# Nanobody replacements at an interface with NADH-cytochrome b5 reductase 1

Target, NADH-cytochrome b5 reductase 1 (possibly a single domain): MVKEIGMIAGGTGITPMLQIVRAIVRNPNDKTKVTLLFGNMTEGDILLREELDQLAEKHPQQFKVYHVLNYPPKEWTQGTGYINKDILEQWLPKPSCDTQILICGPPLMLKAITAATVELGYEKPRSVSKLTDQVFKF

Starting nanobody: QVQLQESGGGLVQAGGSLRLSCAASGSTSSIIEWGWYRQAPGKEREFVAAILDDGKTYYADSVKGRFTISRDNAKNTVYLQMNSLKPEDTAVYYCAVVLLLNYPRRYWGQGTQVTVSS

Backbone model:
């Protein structure tokens, strides 16, 4: 059982991520920590934002969400641009046998994030992921 | 490895129209996004419009309904049709592209001046 999960989601790729987060935080015996990086084009594109933000507020020691927008509104205080190597290094749990990375989103995001995780020292993922892989692509 | 050449700027009366063009050459097969940004004197560069490789478009709220971004794939050229221009649209307009090599990287054109007189 891993101790930390880093999640990178884009657009509709949030759906499997939210299901996993719910299963973790609703089980008081599950101590897994989860950090979610959620990439979208505009603020209006953020699916399930209210539920994600409420889960993070309710479980601040266990679940964090960081929103990254390509075209943010004025006064935006979270991430800007594409999720890149610098954001991954800042937010993801460090590579270790106790860490898993989950990626779900558009093909271009999968390509960029996969390349960045290899550069950061995570295990190189298979072209078709298995559940035991350190970096799992949906 | 990509070169961008902008054209179409100039002076126009309020209510008028301009069409900006940006031609890309070089390593264009890796482009995942074409965009237009603008910078008025003393202000930060701001997003105007973008078109992705799947054809989806995005616009800043201040230009929705007045500006249209389009692309001619055969010419590797992106256009910005600017209608119903206002003095507050006065700025240097920059073409930008995002190339995806190992990670997304934005490249900028030299900019073209658009001046809207009242």
């Amino acid at each position: 059982m891993v101790k930390e999960i880093g999640m990178i989601a884009g657009g509709t790729g949030i759906t499997p991520m939210l299901q996993i987060v719910r299963a973790i935080v609703r089980n008081p015996n599950d101590k897994t920590k989860v950090t979610l990086l959620f990439g979208n084009m505009t603020e209006g594109d953020i699916l399930l934002r209210e539920e994600l933000d409420q889960l993070a507020e309710k479980h601040p020691q266990q679940f964090k969400v960081y929103h990254v927008l390509n075209y943010p509104p004025k006064e935006w205080t979270q991430g800007t641009g594409y999720i890149n190597k610098d954001i991954l290094e800042q937010w993801l749990p460090k590579p270790s046998c106790d860490t898993q990375i989950l990626i779900c989103g558009p093909p271009l995001m999968l390509k960029a994030i996969t390349a960045a995780t290899v550069e950061l020292g995570y295990e190189k993922p298979r072209s078709v992921s298995k559940l035991t892989d350190q970096v799992f692509k949906f | 490895q990509v070169q961008l050449q902008e054209s179409g700027g100039g002076l126009v009366q309020a209510g008028g129209s301009l069409r900006l063009s940006c031609a890309a050459s070089g390593s264009t097969s890796s482009i995942i996004e074409w965009g237009w940004y603008r910078q008025a004197p003393g202000k930060e560069r701001e997003f105007v419009a973008a078109i992705l490789d799947d054809g989806k478009t995005y616009y800043a709220d201040s230009v929705k309904g007045r500006f249209t971004i389009s692309r001619d794939n055969a010419k590797n050229t992106v256009y910005l049709q600017m209608n119903s221009l206002k003095p507050e649209d006065t700025a240097v307009y920059y073409c930008a592209v995002v190339l995806l090599l190992n990670y997304p990287r934005r490249y900028w054109g030299q900019g073209t001046q658009v001046t809207v007189s009242s």

The site consists mostly of target loops, which carry M41, T42, Y71, K74, Y82 and N84, beside a helical surface bearing L108 and A112. In the starting binder, E33 of CDR1 hydrogen-bonds to target Y71 and Y82. Binder F47, A50 and Y58 surround target Y71, and framework E46 forms a salt bridge with target K74. From CDR3, V98 and P104 rest on target Y82, and L100 on target L108.

Numbering is sequential along each chain, not by an antibody scheme. All structures and effects on binding described here are computed predictions, with no laboratory measurement behind them. Each mutant is built on, and compared with, the working design, the best one so far.

## Y58→I, L101→S and R105→Y

Together, Y58→I, L101→S and R105→Y are expected to enhance affinity. In CDR3, Y105 lies against target N84, whereas the arginine had no stable partner, and S101 gives up a marginal contact with target K111. In CDR2, I58 keeps target M41 and Y71 but loses T42.

The binder also shifts, bringing its Y103 onto target Y82 and L108. Its E46 loses the salt bridge, and its K43 approaches the like-charged target K74. The added CDR3 packing may outweigh these costs, although no single replacement can be credited. This mutant becomes the working design.

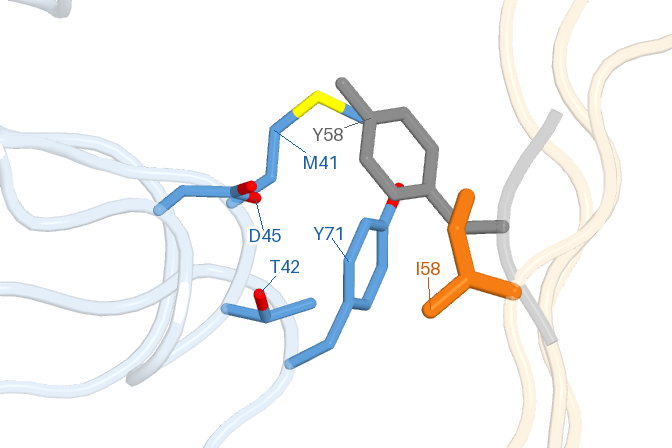
Y58→I near target M41, T42 and Y71, with the old side chain gray, the new one orange and target residues blue. Here and below, any dashes link polar atoms that lie close in one sampled model; the text follows the consensus of the predictions, so the two can differ.

## Y103→F

Y103→F gives a predicted gain and is carried forward. Both rings contact target Y82, L108 and A112, so the contacts alone do not explain the difference. Removing the hydroxyl plausibly makes the ring easier to bury against this largely nonpolar patch.

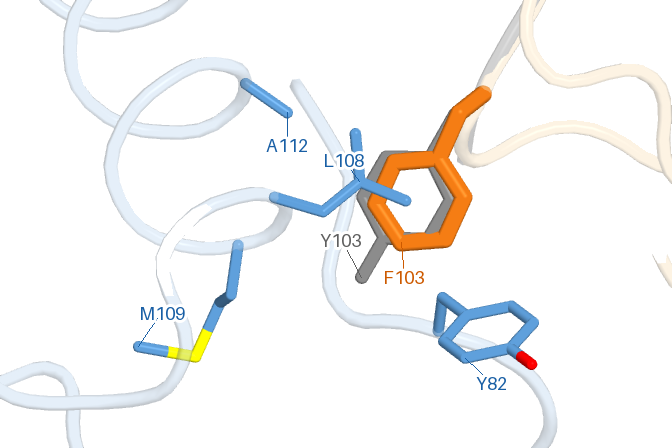
Y103→F with target Y82, L108, M109 and A112.

## F103→I and P104→W

Combining F103→I with P104→W is expected to reduce affinity sharply, and the mutant cannot be placed reliably on the target. In the working design, binder F103 spans target Y82, L108 and A112, while P104 sits on target Y82 and N84. Isoleucine lacks the flat ring, and tryptophan puts bulk where a compact proline restrained the loop. Either could be responsible.

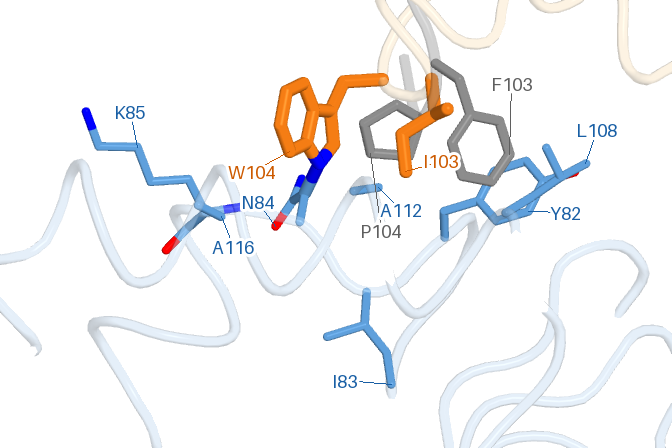
F103→I and P104→W near target Y82, N84, L108 and A112.

## K56→N, P104→I and R106→L

A large predicted loss follows K56→N, P104→I and R106→L, with no dependable binding orientation. Binder K56 only grazed target M41, but P104 and R106 both leaned on target Y82. Disturbing those two CDR3 residues is the likelier cause, though the effects are not separated.

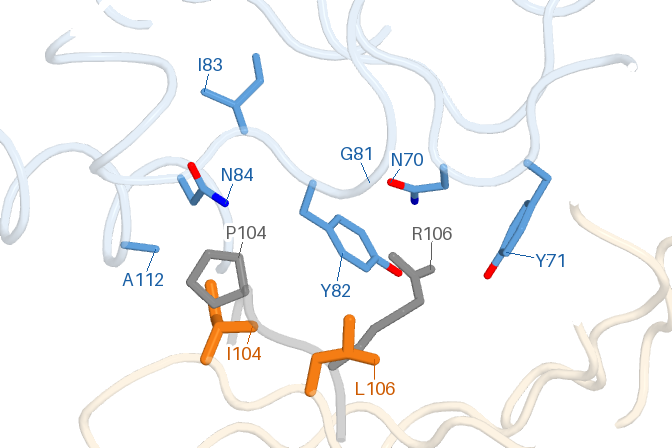
P104→I and R106→L near target Y71, Y82 and N84, with the mutant laid onto the earlier design's pose.

## F103→H

F103→H alone is expected to hurt binding severely. The modelled complex becomes too uncertain to assign contacts. Histidine keeps an aromatic ring, but a smaller, more polar one, which suggests that target Y82, L108 and A112 need a broad hydrophobic face opposite them.

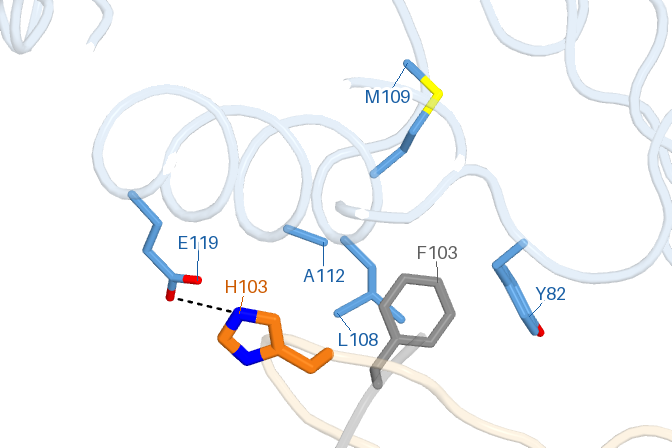
F103→H with target Y82, L108, M109 and A112.

## R106→N

For R106→N, the prediction is a loss of affinity. The binder's arginine lies against target Y82, whereas asparagine makes no lasting contact. The shorter side chain probably cannot reach the ring, on which arginine can rest its long chain or flat charged tip.

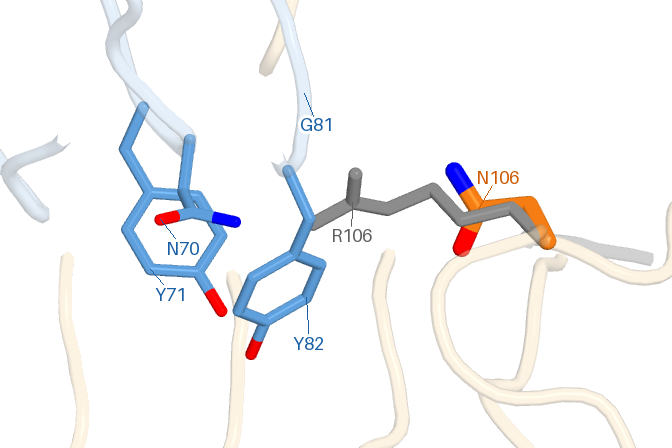
R106→N near target N70, Y71 and Y82.

## A50→S and F103→H

The pair A50→S and F103→H is expected to reduce affinity greatly. No trustworthy complex emerges. Serine adds a hydroxyl where binder A50 meets target Y71, but F103→H is already this disruptive by itself. The serine does not rescue it, and its own effect remains unknown.

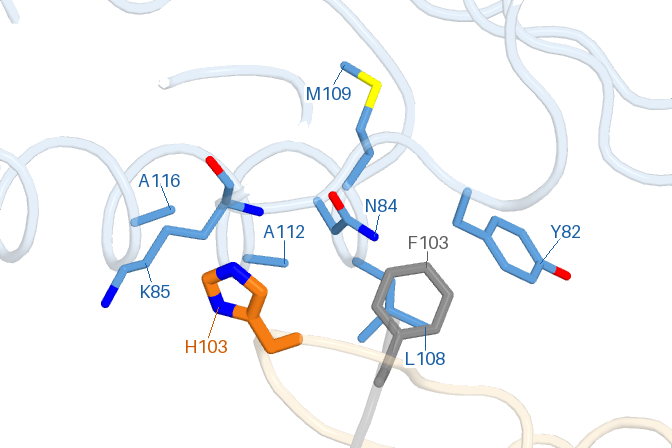
F103→H near target Y82, L108 and A112, with the mutant laid onto the earlier design's pose.

## I58→S

I58→S brings a large predicted loss. In the working design, the binder's isoleucine covers part of target Y71; with serine, the binder's placement is uncertain. A small polar residue presumably leaves too little surface to pack against that tyrosine.

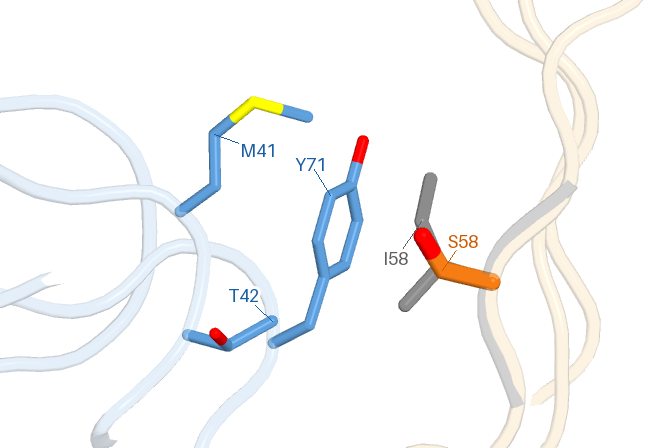
I58→S near target M41, T42 and Y71, with the mutant laid onto the earlier design's pose.

## P104→G

P104→G is expected to hurt binding. The proline's packing on target Y82 and N84 gives way to a hydrogen bond from the glycine backbone to N84, and binder R106 gains one to the backbone of target N70. These bonds apparently do not make up for the lost packing and a more flexible loop.

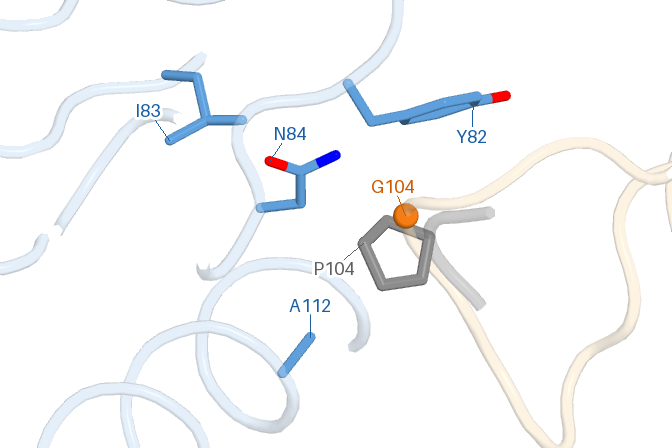
P104→G with target Y82, I83 and N84.

## K56→P, F103→V and Y105→F

With K56→P, F103→V and Y105→F, predicted affinity falls steeply and the interface is no longer well defined. Valine is probably too short to span target Y82, L108 and A112 as binder F103 does. However, the proline may also distort CDR2, and the ring beside target N84 loses its hydroxyl, so the cause is unresolved.

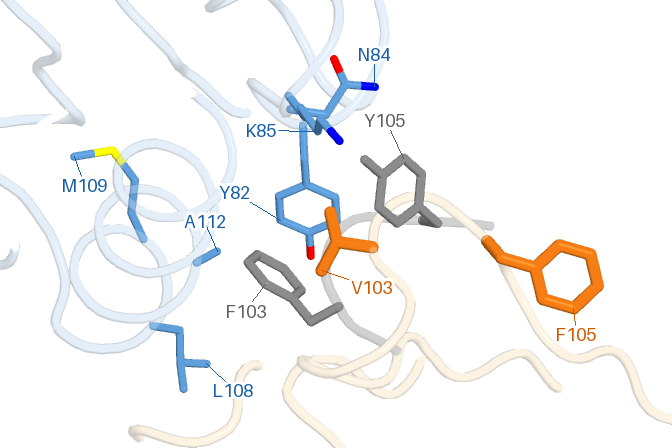
F103→V and Y105→F near target Y82, N84, L108 and A112.

## K56→R, I58→L and Y105→I

The mutant carrying K56→R, I58→L and Y105→I shows a large predicted loss. The binder shifts and its CDR2 gains contacts: R56 forms a salt bridge with target D45, L58 meets target T42 as well as Y71, and L52 reaches target M41 and Y71.

Elsewhere, I105 fails to hold the tyrosine's contact with target N84. Binder P104 also leaves that residue, F103 leaves target L108, and E46 leaves target K74. The CDR2 gains seem unable to offset the loosened CDR3.

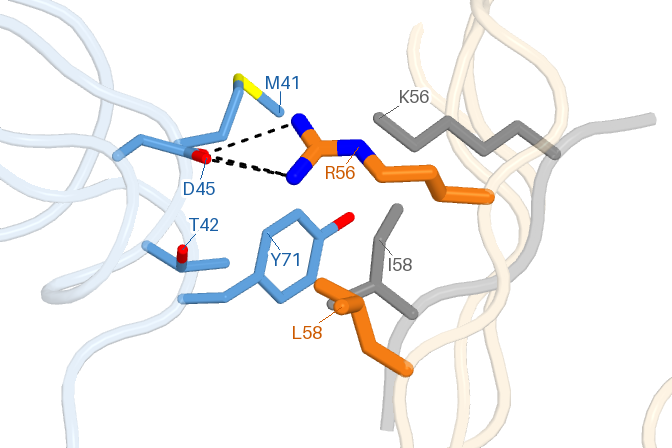
K56→R and I58→L with target M41, T42, D45 and Y71.

## E33→D and I58→F

E33→D together with I58→F is expected to enhance affinity. Binder D33 keeps the hydrogen bonds to target Y71 and Y82 with a shorter side chain. F58 extends across target M41, T42 and Y71, where isoleucine touched only Y71, and binder V98 regains target Y82. Broader packing and a less flexible acid could both contribute. Both replacements enter the working design.

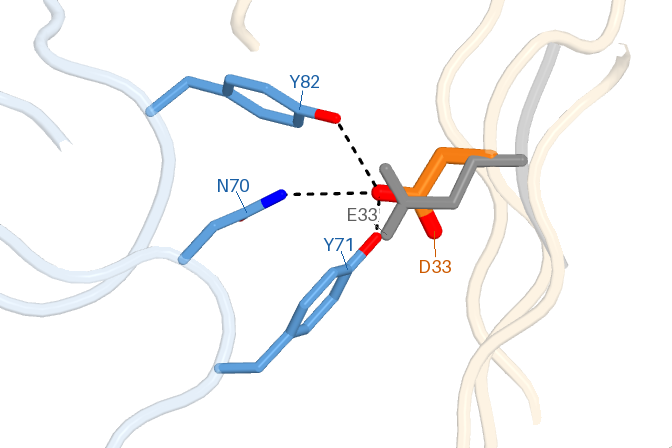
E33→D with target N70, Y71 and Y82.

## F58→Q

A large loss is predicted for F58→Q. Glutamine merely brushes target M41 and gives up T42 and Y71. As with serine, a polar side chain without a ring appears poorly suited to this surface.

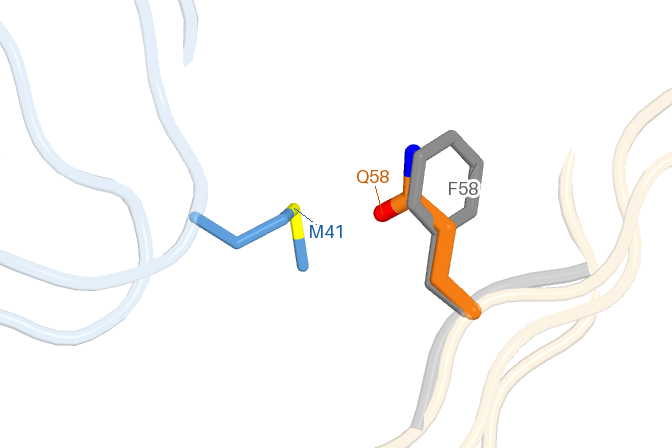
F58→Q beside target M41, with the old binder laid onto the new pose.

## F58→Y and Y105→T

F58→Y with Y105→T is expected to hurt binding greatly. Binder Y58 retains target M41, T42 and Y71, but T105 loses target N84, and binder F103 comes away from target Y82, L108 and A112. New contacts, from binder I32 and D33 to target Y82 and from binder N102 to target A115, apparently do not compensate. The pattern points toward position 105 without isolating it.

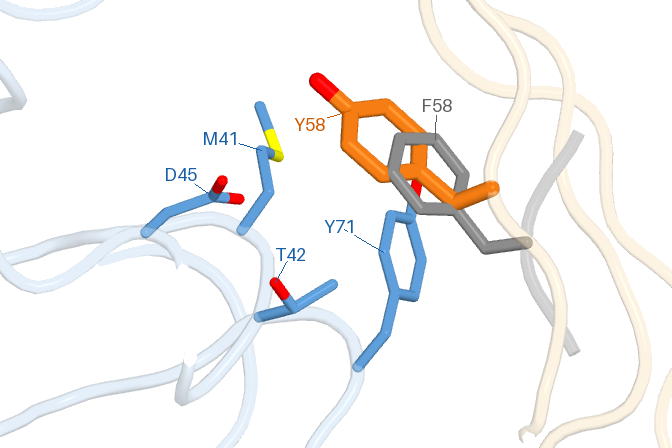
F58→Y with target M41, T42, D45 and Y71.

## F58→L

Predicted affinity drops markedly with F58→L. Leucine still meets target T42 and Y71 but misses M41. Binder L52 picks up target Y71, while R106 loses target Y82. Hydrophobic character alone seems insufficient here, probably because leucine lacks the ring's reach and flat shape.

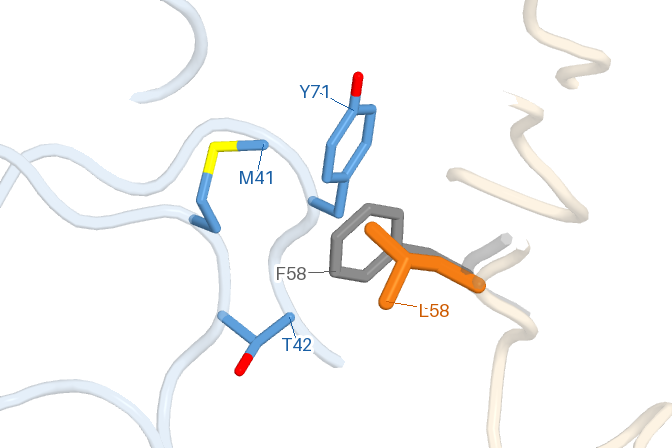
F58→L with target M41, T42 and Y71.

## F58→Y and F103→Y

F58→Y and F103→Y together leave predicted affinity essentially unchanged, so the working design stands. Both tyrosines preserve the contacts of the phenylalanines, and binder Y103 adds target M109. The earlier preference for F103 may therefore depend on context, or be offset by Y58. Tolerance of Y58 here also strengthens the suspicion that Y105→T caused the loss in the other Y58 mutant.

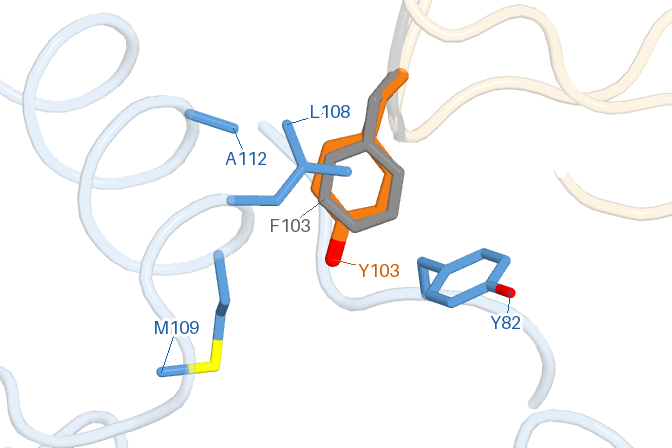
F103→Y with target Y82, L108, M109 and A112.

## V98→I and P104→F

V98→I combined with P104→F yields a large predicted loss. The binder has no credible placement. Its V98 and P104 both sat on target Y82, with the proline also touching target I83 and N84. Enlarging both may crowd this region, and removing proline may alter the loop's shape.

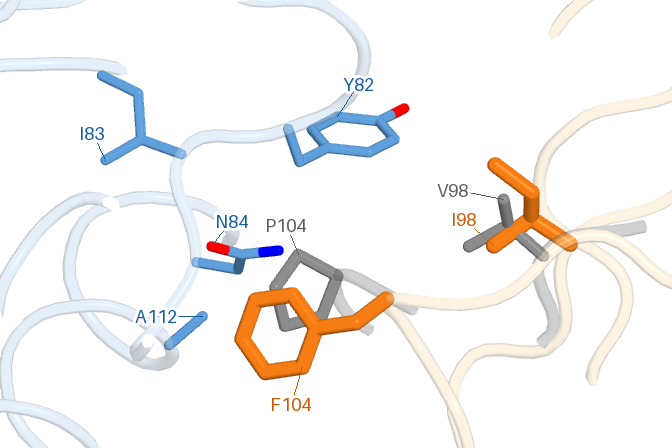
V98→I and P104→F near target Y82, I83 and N84.

## The resulting design

The best design overall differs from the start by E33→D, Y58→F, L101→S, Y103→F and R105→Y. It is expected to bind far more strongly than the starting nanobody, and its interface is modelled with confidence.

Final sequence: QVQLQESGGGLVQAGGSLRLSCAASGSTSSIIDWGWYRQAPGKEREFVAAILDDGKTFYADSVKGRFTISRDNAKNTVYLQMNSLKPEDTAVYYCAVVLLSNFPYRYWGQGTQVTVSS

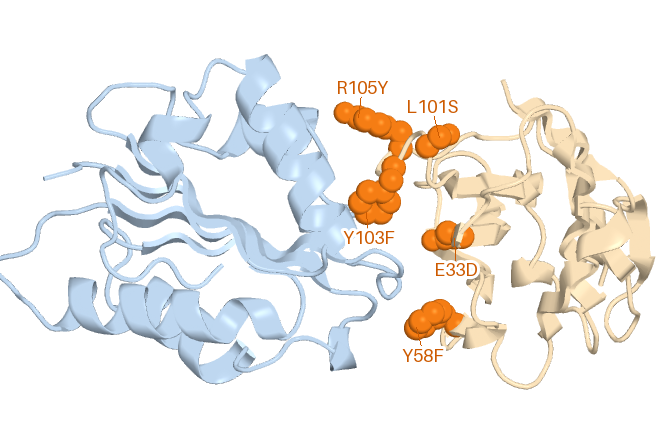
The final complex, with the target pale blue, the binder pale orange and side chains that differ from the start as orange spheres.

## What the predictions favor at this site

The predictions favor an interface built around target Y71 and Y82, with an acid at binder position 33 hydrogen-bonding to both. Aspartate and glutamate each make these bonds. Two binder rings, phenylalanine or tyrosine, extend the interface: position 58 over target M41, T42 and Y71, and position 103 over target Y82, L108 and A112.

In the rest of CDR3, the favored residues are proline at 104 against target Y82, I83 and N84, tyrosine at 105 against target N84, and arginine at 106 against target Y82. The evidence for position 105 comes only from combined replacements.

The predictions disfavor serine, glutamine or leucine at binder position 58, histidine at 103, glycine at 104 and asparagine at 106. Branched aliphatic residues at 103, bulky residues at 104 and non-aromatic substitutes for Y105 also fare poorly, though only in combinations. New salt bridges or hydrogen bonds do not appear to be worth the loss of CDR3 packing.